A minibinder against ribosomal protein uL22

The starting design is a helical minibinder of 84 residues that lays its first and fourth helices against bacterial uL22, a protein of the large ribosomal subunit. Nothing here has been measured in an assay: every structure and every effect on binding is a model's prediction.

Target sequence: METTIIQRYIHTSPRKLRLVADMVRMSTPDKALEILKFTRNYASTDLKKAVESAIASGKQKGMEKINFKSVEINEGPRLKRMRAGSRGRGKPYKRRMSHIKIVLTDGKEGK

Starting binder sequence: SVEELFEVINAFFDYLDEPDEEIIERLIRLMRRALRRLRLGRRGRRYLRRAIEAIEGGEEDAEDVAYDTTRWLLRRAGRAVERQ

Backbone model:
Amino acid sequence: METTIIQRYIHTSPRKLRLVADMVRMSTPDKALEILKFTRNYASTDLKKAVESAIASGKQKGMEKINFKSVEINEGPRLKRMRAGSRGRGKPYKRRMSHIKIVLTDGKEGK
Amino acid sequence: SVEELFEVINAFFDYLDEPDEEIIERLIRLMRRALRRLRLGRRGRRYLRRAIEAIEGGEEDAEDVAYDTTRWLLRRAGRAVERQ
């Protein structure tokens, strides 16, 4: 059994999120939450929330012995034009958004 | 200890967000302390010494060096927590 959580439009750059995600996918979901408690930055908070949601979704489906199948960080849409406004009064700010996709499995695949 | 390792990692996160003199000084201090106290191996010590050099010297690639060092440290910390 698998469950998938996608969280879109996270206001954290893909570069920072991938830094944390690379570490997280090496652990079980429960251990990943423990590791994320030691970090203090917005990327860890966003990823922690996503992992918690995925675990809850898996438990709601009756999954046991939940492990990561994948943790993917994708770049969100880039805004090509500034919002409608007279001339560039506010400096353009490069807003990097990310999408987090987590797939959990109970290890029943391949049997 | 795992806590000392994460103290360095969190200092790197502060540097990567927005470095200033206080953040840089604390990061360098914590890296030097880690070189004395933590069993990082040859590769870990090389990462930290390179990061100290790049950050203290204000090198053009200091942010990339810090990023790579943080990535390595996080992978090591994750393995240490997993083994507990």

On the binder's first helix, Val2 and Phe6 lean on target Phe38, Asn10 hydrogen bonds to the backbone of the same target loop, Phe13 nestles against target Leu19, Val20 and Asn41, and Asp17 pairs with target Lys16. On the fourth helix, Glu63 and Asp64 form salt bridges with target Arg15, while Tyr67, Thr70, Arg71 and Leu74 surround target Leu19. The rest of that helix runs past target Met23, Met26, Ser27 and Ile35. All mutations are in the binder, and each mutant is built on and compared with the running best, initially this design.

What happens on changing phenylalanine 13 to tyrosine, in the first helix?

Result: The mutation is predicted to diminish binding and is not kept. Phe13 sits against target Leu19, Val20 and Asn41, and an added hydroxyl may be costly to bury in this largely nonpolar spot. The mutant cannot be placed reliably on the target, so its contacts are unknown.

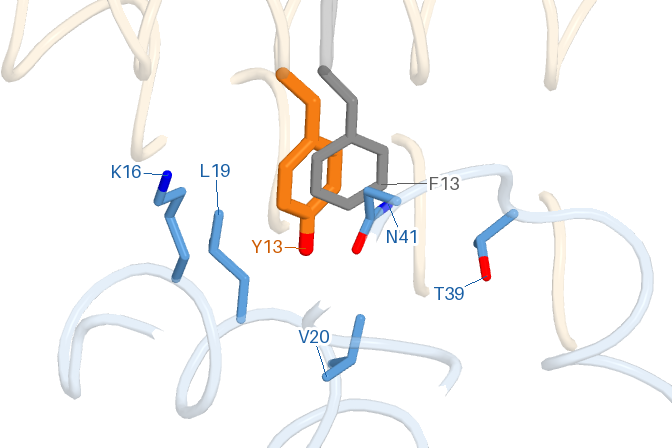
Phenylalanine 13 to tyrosine, with the old side chain in gray, the new one in orange, and target residues including Leu19, Val20 and Asn41 in blue. These views use one predicted model apiece and draw its polar contacts as dashes; the discussion ignores those that don't recur across predictions.

How does the design respond to tyrosine 67 to glycine, in the fourth helix?

Result: Predicted affinity decreases, and Tyr67 stays. Its ring lies on target Arg15 and Leu19, and it hydrogen bonds to the Arg15 backbone. Glycine has no side chain to do this work and may also loosen the helix, though the model offers no dependable pose to confirm either idea.

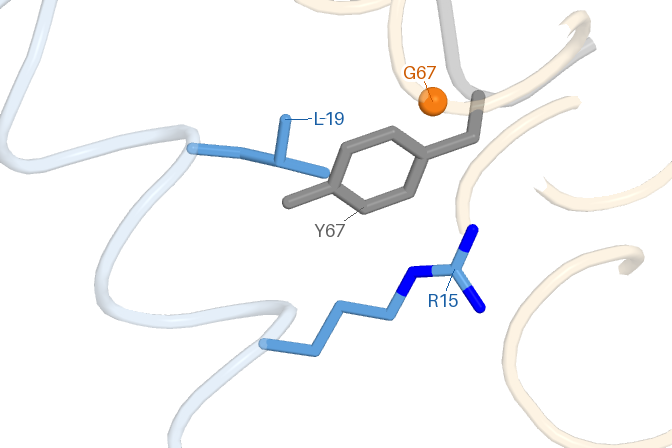
Tyrosine 67 to glycine, beside target Arg15 and Leu19.

What if phenylalanine 13 to tyrosine is combined with leucine 74 to methionine, in the fourth helix?

Result: The pair is computed to be unfavorable, leaving the starting design as the running best. Both original residues touch target Leu19, and Leu74 also reaches target Met23. The mutant's placement is uncertain, and the methionine's own effect cannot be read from it.

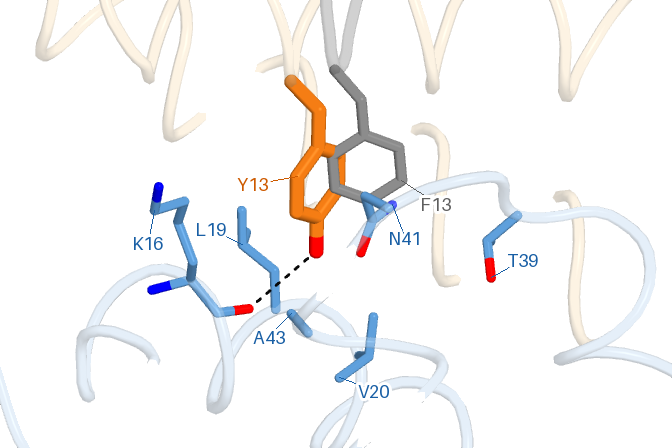
Phenylalanine 13 to tyrosine in the double mutant, near target Leu19, Val20, Asn41 and Ala43.

And leucine 74 to methionine together with glycine 78 to arginine, a turn further along?

Result: Predicted affinity increases greatly, and both mutations enter the running best. Position 74 shifts from target Leu19 and Met23 to Val20 and Met23. Where Gly78 only grazes the target, Arg78 lies across its Met23, Met26 and Ile35. Fuller coverage of this nonpolar patch is a likely reason, but the credit cannot be divided between the two mutations.

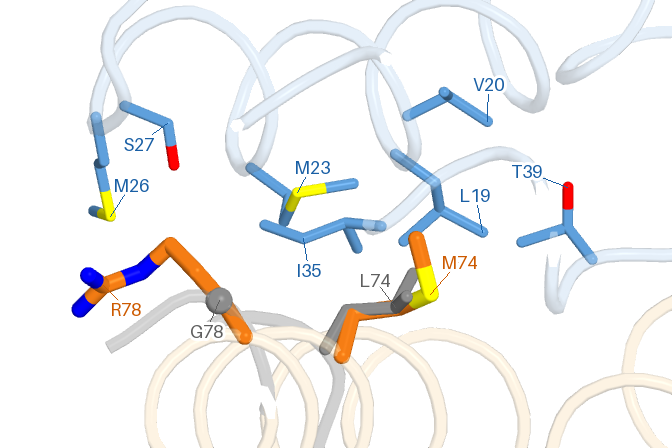
Leucine 74 to methionine and glycine 78 to arginine, with target Leu19, Val20, Met23, Met26 and Ile35.

On this new background, what does phenylalanine 13 to tyrosine do?

Result: It is predicted to be strongly deleterious, so Phe13 remains. The tyrosine keeps target Leu19 and Asn41 and hydrogen bonds to the backbone of target Lys16, but loses target Val20. The new bond apparently does not repay the cost of accommodating a polar group here.

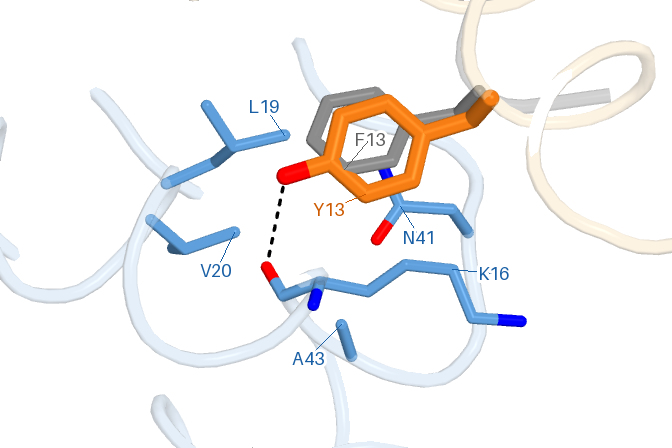
Phenylalanine 13 to tyrosine, among target Lys16, Leu19, Val20 and Asn41.

What should we expect from arginine 26 to methionine, in the second helix?

Result: The mutation is predicted to be neutral and is not carried forward. Arg26 lies near the like charge of target Arg40, whereas methionine makes no lasting contact with the target. Any repulsion between the arginines is probably mild, as flexible side chains can turn away into water.

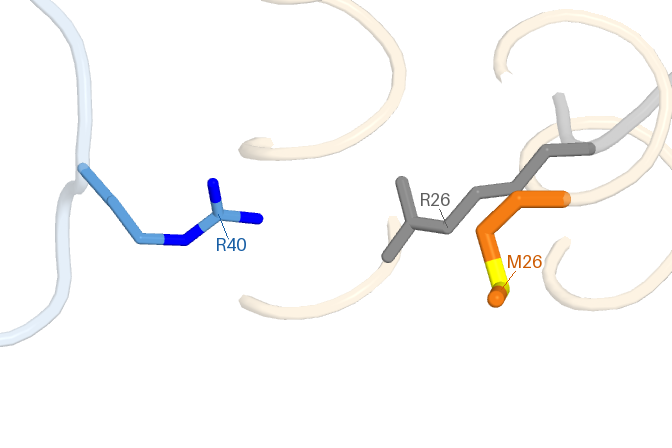
Arginine 26 to methionine, with target Arg40.

How about aspartate 64 to leucine, early in the fourth helix?

Result: Predicted affinity is about unchanged, and Asp64 is retained. A salt bridge with target Arg15 gives way to a glancing touch. That bridge seems to contribute little, perhaps because binder Glu63 also pairs with the same arginine.

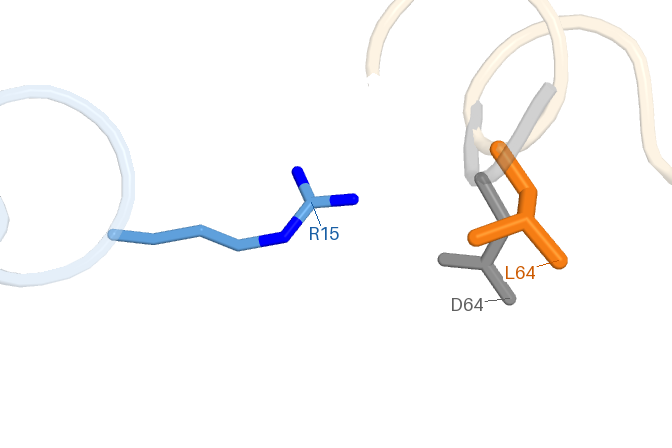
Aspartate 64 to leucine, next to target Arg15.

What follows from changing phenylalanine 13 to leucine?

Result: This mutant is computed to be unfavorable and is set aside. Leu13 keeps target Asn41 but no longer reaches target Leu19 or Val20. Elsewhere, binder Met74 picks up target Leu19, and binder Glu82 leaves target Lys31. Being nonpolar appears insufficient here without the size and reach of the ring.

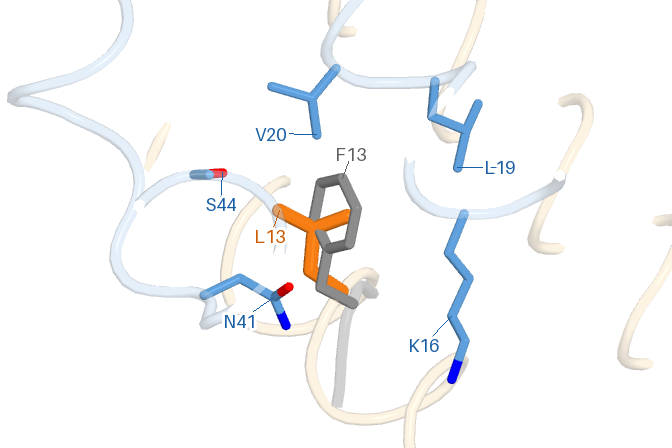
Phenylalanine 13 to leucine, with target Lys16, Leu19, Val20 and Asn41.

What is the effect of alanine 77 to glycine, in the fourth helix?

Result: The mutation is predicted to boost binding and joins the running best. Neither residue is in steady contact with the target, and glycine usually weakens a helix. The contacts do not explain this gain.

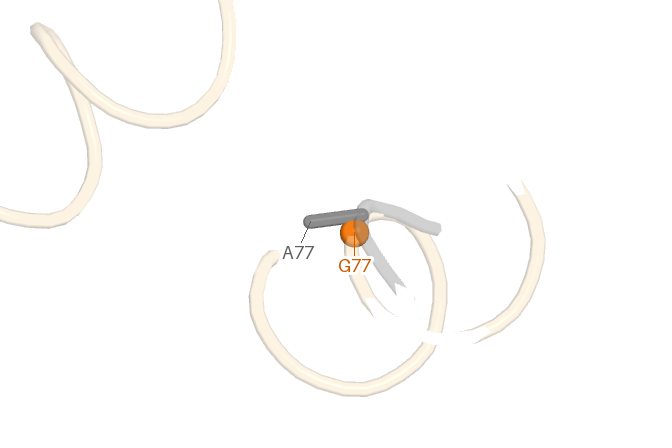
Alanine 77 to glycine, with no target residue near enough to be drawn.

Where does aspartate 17 to glutamate, in the first helix, leave the design?

Result: The change is predicted to be neutral, and the running best keeps Asp17. Either acid forms a salt bridge with target Lys16, whose flexible side chain can presumably adjust to the extra length.

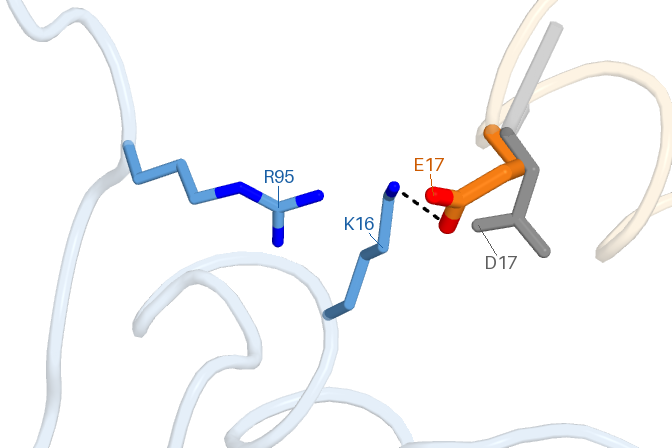
Aspartate 17 to glutamate, with target Lys16 and Arg95.

How does arginine 78 to leucine fare?

Result: Predicted affinity decreases sharply, so Arg78 stays. Leucine touches the same target residues, Met23, Met26 and Ile35, so the identity of the partners does not account for the loss. Arginine's longer reach, or a charged tip that is comfortable in water, may matter.

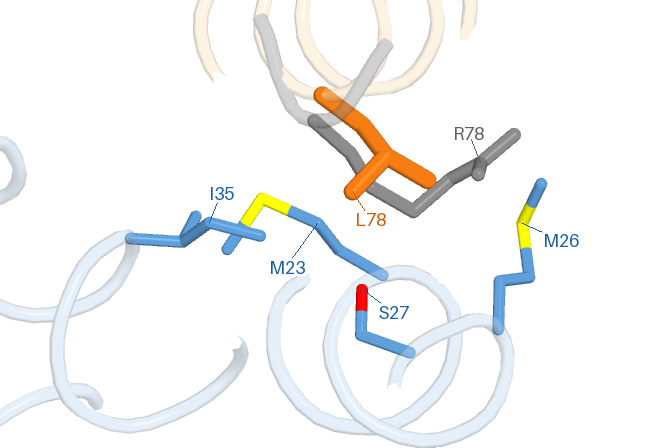
Arginine 78 to leucine, against target Met23, Met26, Ser27 and Ile35.

With Gly77 now in the binder, what comes of phenylalanine 13 to tyrosine?

Result: It is computed to be highly unfavorable and is dropped. Tyr13 keeps target Leu19, Val20 and Asn41, and both touches target Lys16 and bonds to its backbone. Binder Met74 gains target Leu19, but binder Thr70 loses it, and binder Phe6 loses target Ile35. Making room for the hydroxyl may disturb the fit elsewhere.

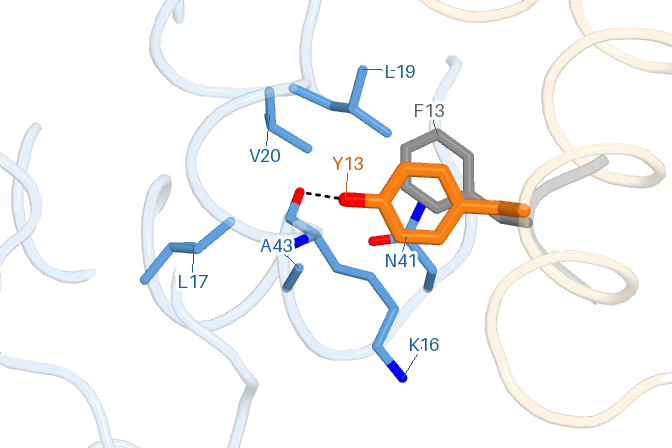
Phenylalanine 13 to tyrosine, surrounded by target Lys16, Leu17, Leu19, Val20 and Asn41.

What do glutamate 3 to lysine and phenylalanine 13 to threonine, both in the first helix, do together?

Result: They are predicted to diminish binding greatly, and neither is kept. Glu3 rests on target Phe38, which Lys3 only brushes. Thr13 hydrogen bonds to target Asn41 but gives up the ring's packing, although binder Met74 gains target Leu19. Losing the ring is a plausible cause, given the Leu13 mutant, but the lysine may contribute.

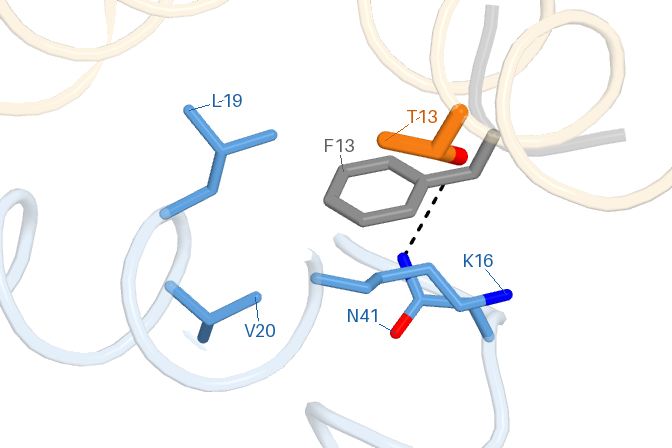
Phenylalanine 13 to threonine, near target Lys16, Leu19, Val20 and Asn41.

What about asparagine 10 to glutamate, in the middle of the first helix?

Result: The mutation is predicted to be beneficial and becomes part of the running best. Asn10 bonds to the backbone of target Phe38 and Arg40. Glu10 bonds to the backbone of target Arg40 and Asn41 and to the Asn41 side chain, while still lying along the loop. Binder Arg75 also gains contact with target Met26. A carboxylate is a good acceptor for backbone NH groups, and its charge probably suits the neighborhood of target Arg40.

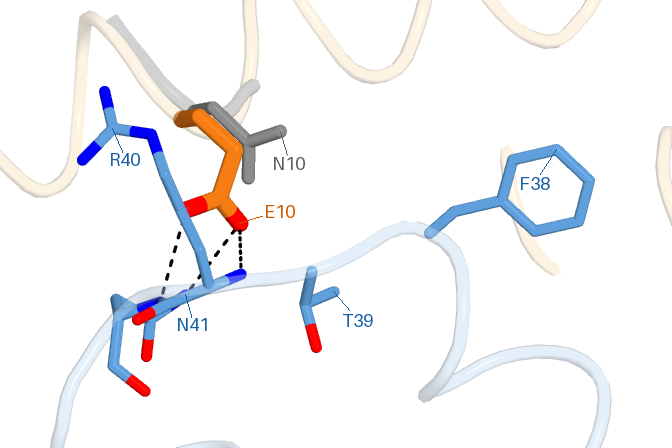
Asparagine 10 to glutamate, beside target Phe38, Thr39, Arg40 and Asn41.

Suppose we pair phenylalanine 13 to glutamine with methionine 74 to tyrosine: what then?

Result: Predicted affinity decreases steeply, and the running best stands. Gln13 retains only target Asn41. Tyr74 covers target Leu19, Val20 and Met23 and hydrogen bonds to target Asn41, while binder Leu16 and Asp17 settle against target Lys16. A ring supplied from the fourth helix does not seem to replace Phe13, though either mutation could be responsible.

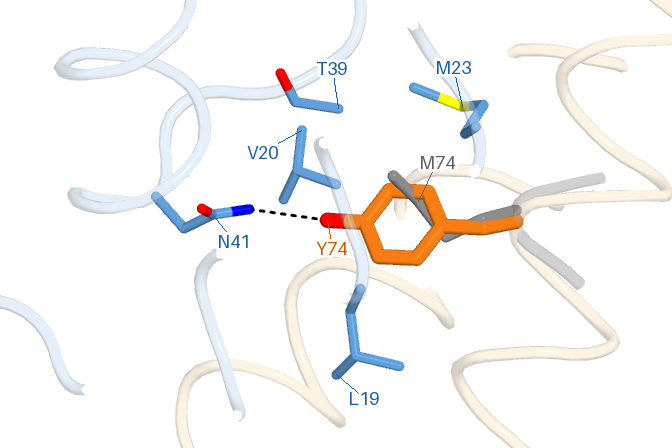
Methionine 74 to tyrosine in the double mutant, with target Leu19, Val20, Met23 and Asn41.

What does methionine 74 to tyrosine do alone?

Result: It is predicted to be strongly deleterious, and Met74 is retained. Methionine fits against target Val20 and Met23, whereas the tyrosine mutant yields no trustworthy arrangement of the complex. A rigid, bulky ring may crowd a space that a flexible chain can follow.

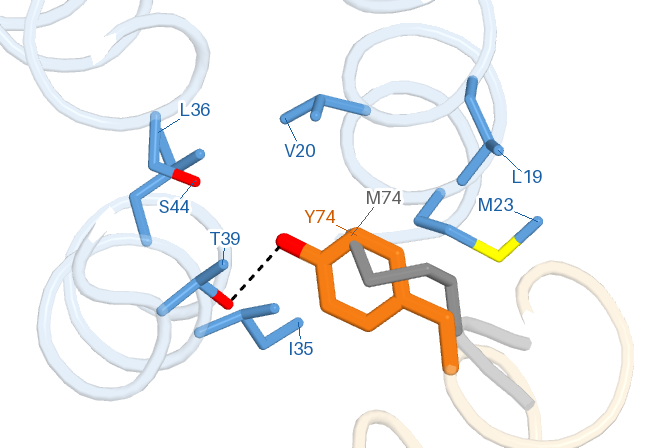
Methionine 74 to tyrosine, among target Leu19, Val20, Met23, Ile35 and Thr39.

How do glutamate 3 to glutamine and glutamate 10 to arginine act in combination?

Result: The mutant is computed to be very unfavorable and is discarded. Gln3 scarcely reaches target Phe38. Arg10 bonds to the backbone of that residue, but loses the glutamate's bonds to target Arg40 and Asn41 and puts a positive charge beside Arg40. Binder Phe6 and Arg75 lose target Ile35 and Met26 respectively, while binder Phe13 and Met74 gain target Lys16 and Thr39. The charge reversal is a likely cause, although it is not tested alone.

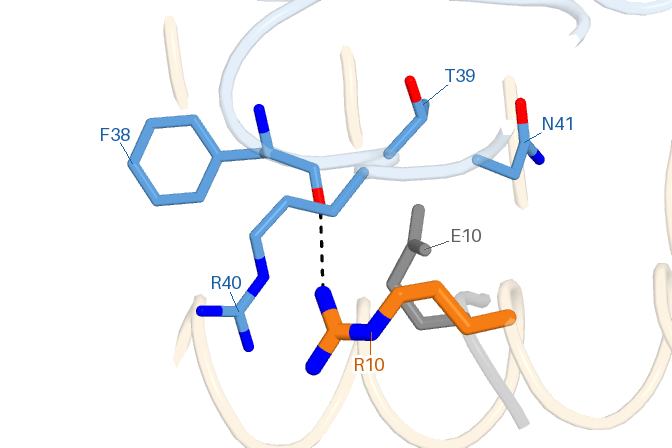
Glutamate 10 to arginine, beside target Phe38, Thr39, Arg40 and Asn41.

What happens with phenylalanine 13 to tyrosine plus tyrosine 67 to alanine?

Result: The pair is predicted to diminish binding severely and is not adopted. Alanine lacks the ring that covers target Arg15 and Leu19, and Tyr13 adds a hydroxyl to the ring that meets target Leu19 and Val20. Both may hurt, but the modelled complex is too uncertain to show how.

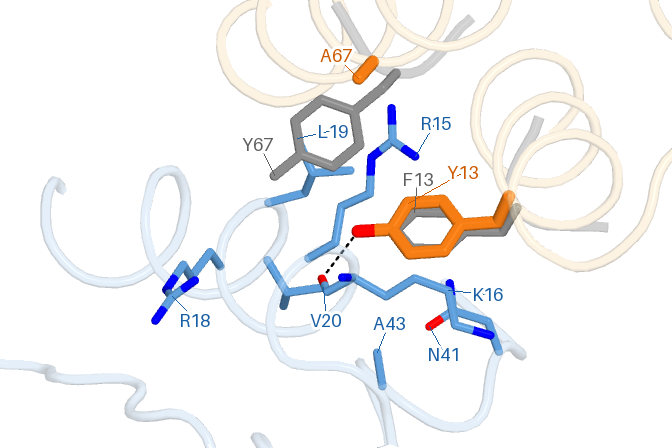
Phenylalanine 13 to tyrosine and tyrosine 67 to alanine, with target Arg15, Lys16, Leu19, Val20 and Asn41.

What does threonine 70 to arginine bring to the fourth helix?

Result: Predicted affinity decreases by a wide margin, and Thr70 stays. The small threonine tucks against target Leu19. Arginine may be too long for that space and would add positive charge near target Arg15 and Lys16, but without a reliable pose this remains an inference.

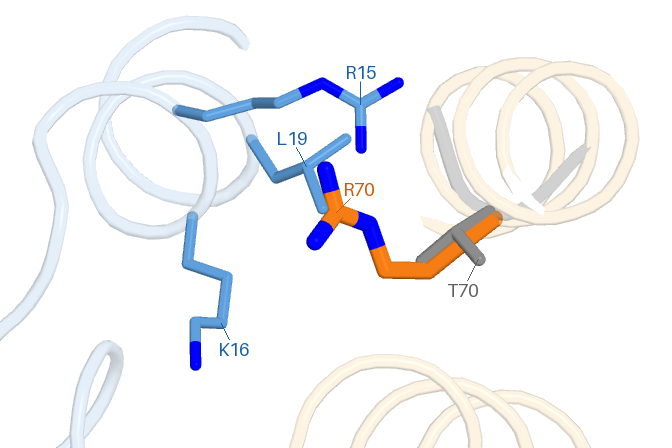
Threonine 70 to arginine, laid onto the earlier design's pose, with target Arg15, Lys16 and Leu19.

The best design overall carries asparagine 10 to glutamate, leucine 74 to methionine, alanine 77 to glycine and glycine 78 to arginine. Its interface is modelled with confidence, and it is predicted to bind far better than the starting design.

Final binder sequence: SVEELFEVIEAFFDYLDEPDEEIIERLIRLMRRALRRLRLGRRGRRYLRRAIEAIEGGEEDAEDVAYDTTRWLMRRGRRAVERQ

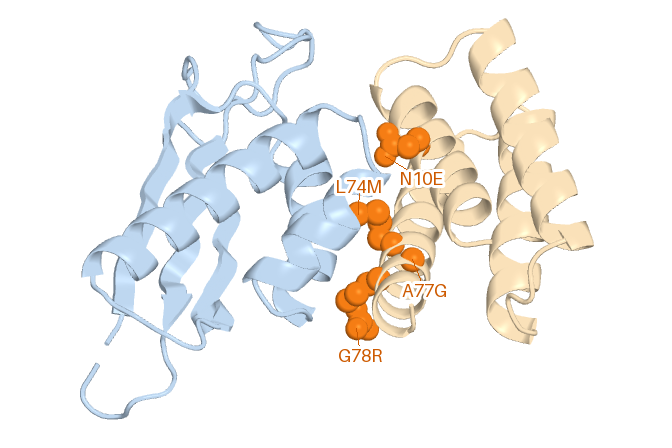
The whole final complex, with the target in pale blue, the binder in pale orange and the side chains that differ from the start as orange spheres.

What, then, does this target want from a binder? The predictions favor a closely fitted nonpolar center over target Leu19, Val20 and Met23. Binder position 13 does best as phenylalanine: tyrosine and leucine fall short, as do double mutants carrying threonine or glutamine. Around it, they favor the tyrosine ring at 67, a small residue such as threonine at 70, and flexible methionine at 74 together with arginine at 78, which stretches over target Met23, Met26 and Ile35. Glycine at 77 is favored too, for no reason visible in the contacts.

At the target's loop, the predictions favor glutamate at binder position 10, hydrogen bonding to target Arg40 and Asn41. The charged binder positions 17, 26 and 64 appear tolerant of the changes tried. The predictions argue against adding a hydroxyl at 13, removing the ring at 13 or 67, putting bulky residues at 70 or 74, swapping the arginine at 78 for leucine and, less certainly, placing a positive charge at 10.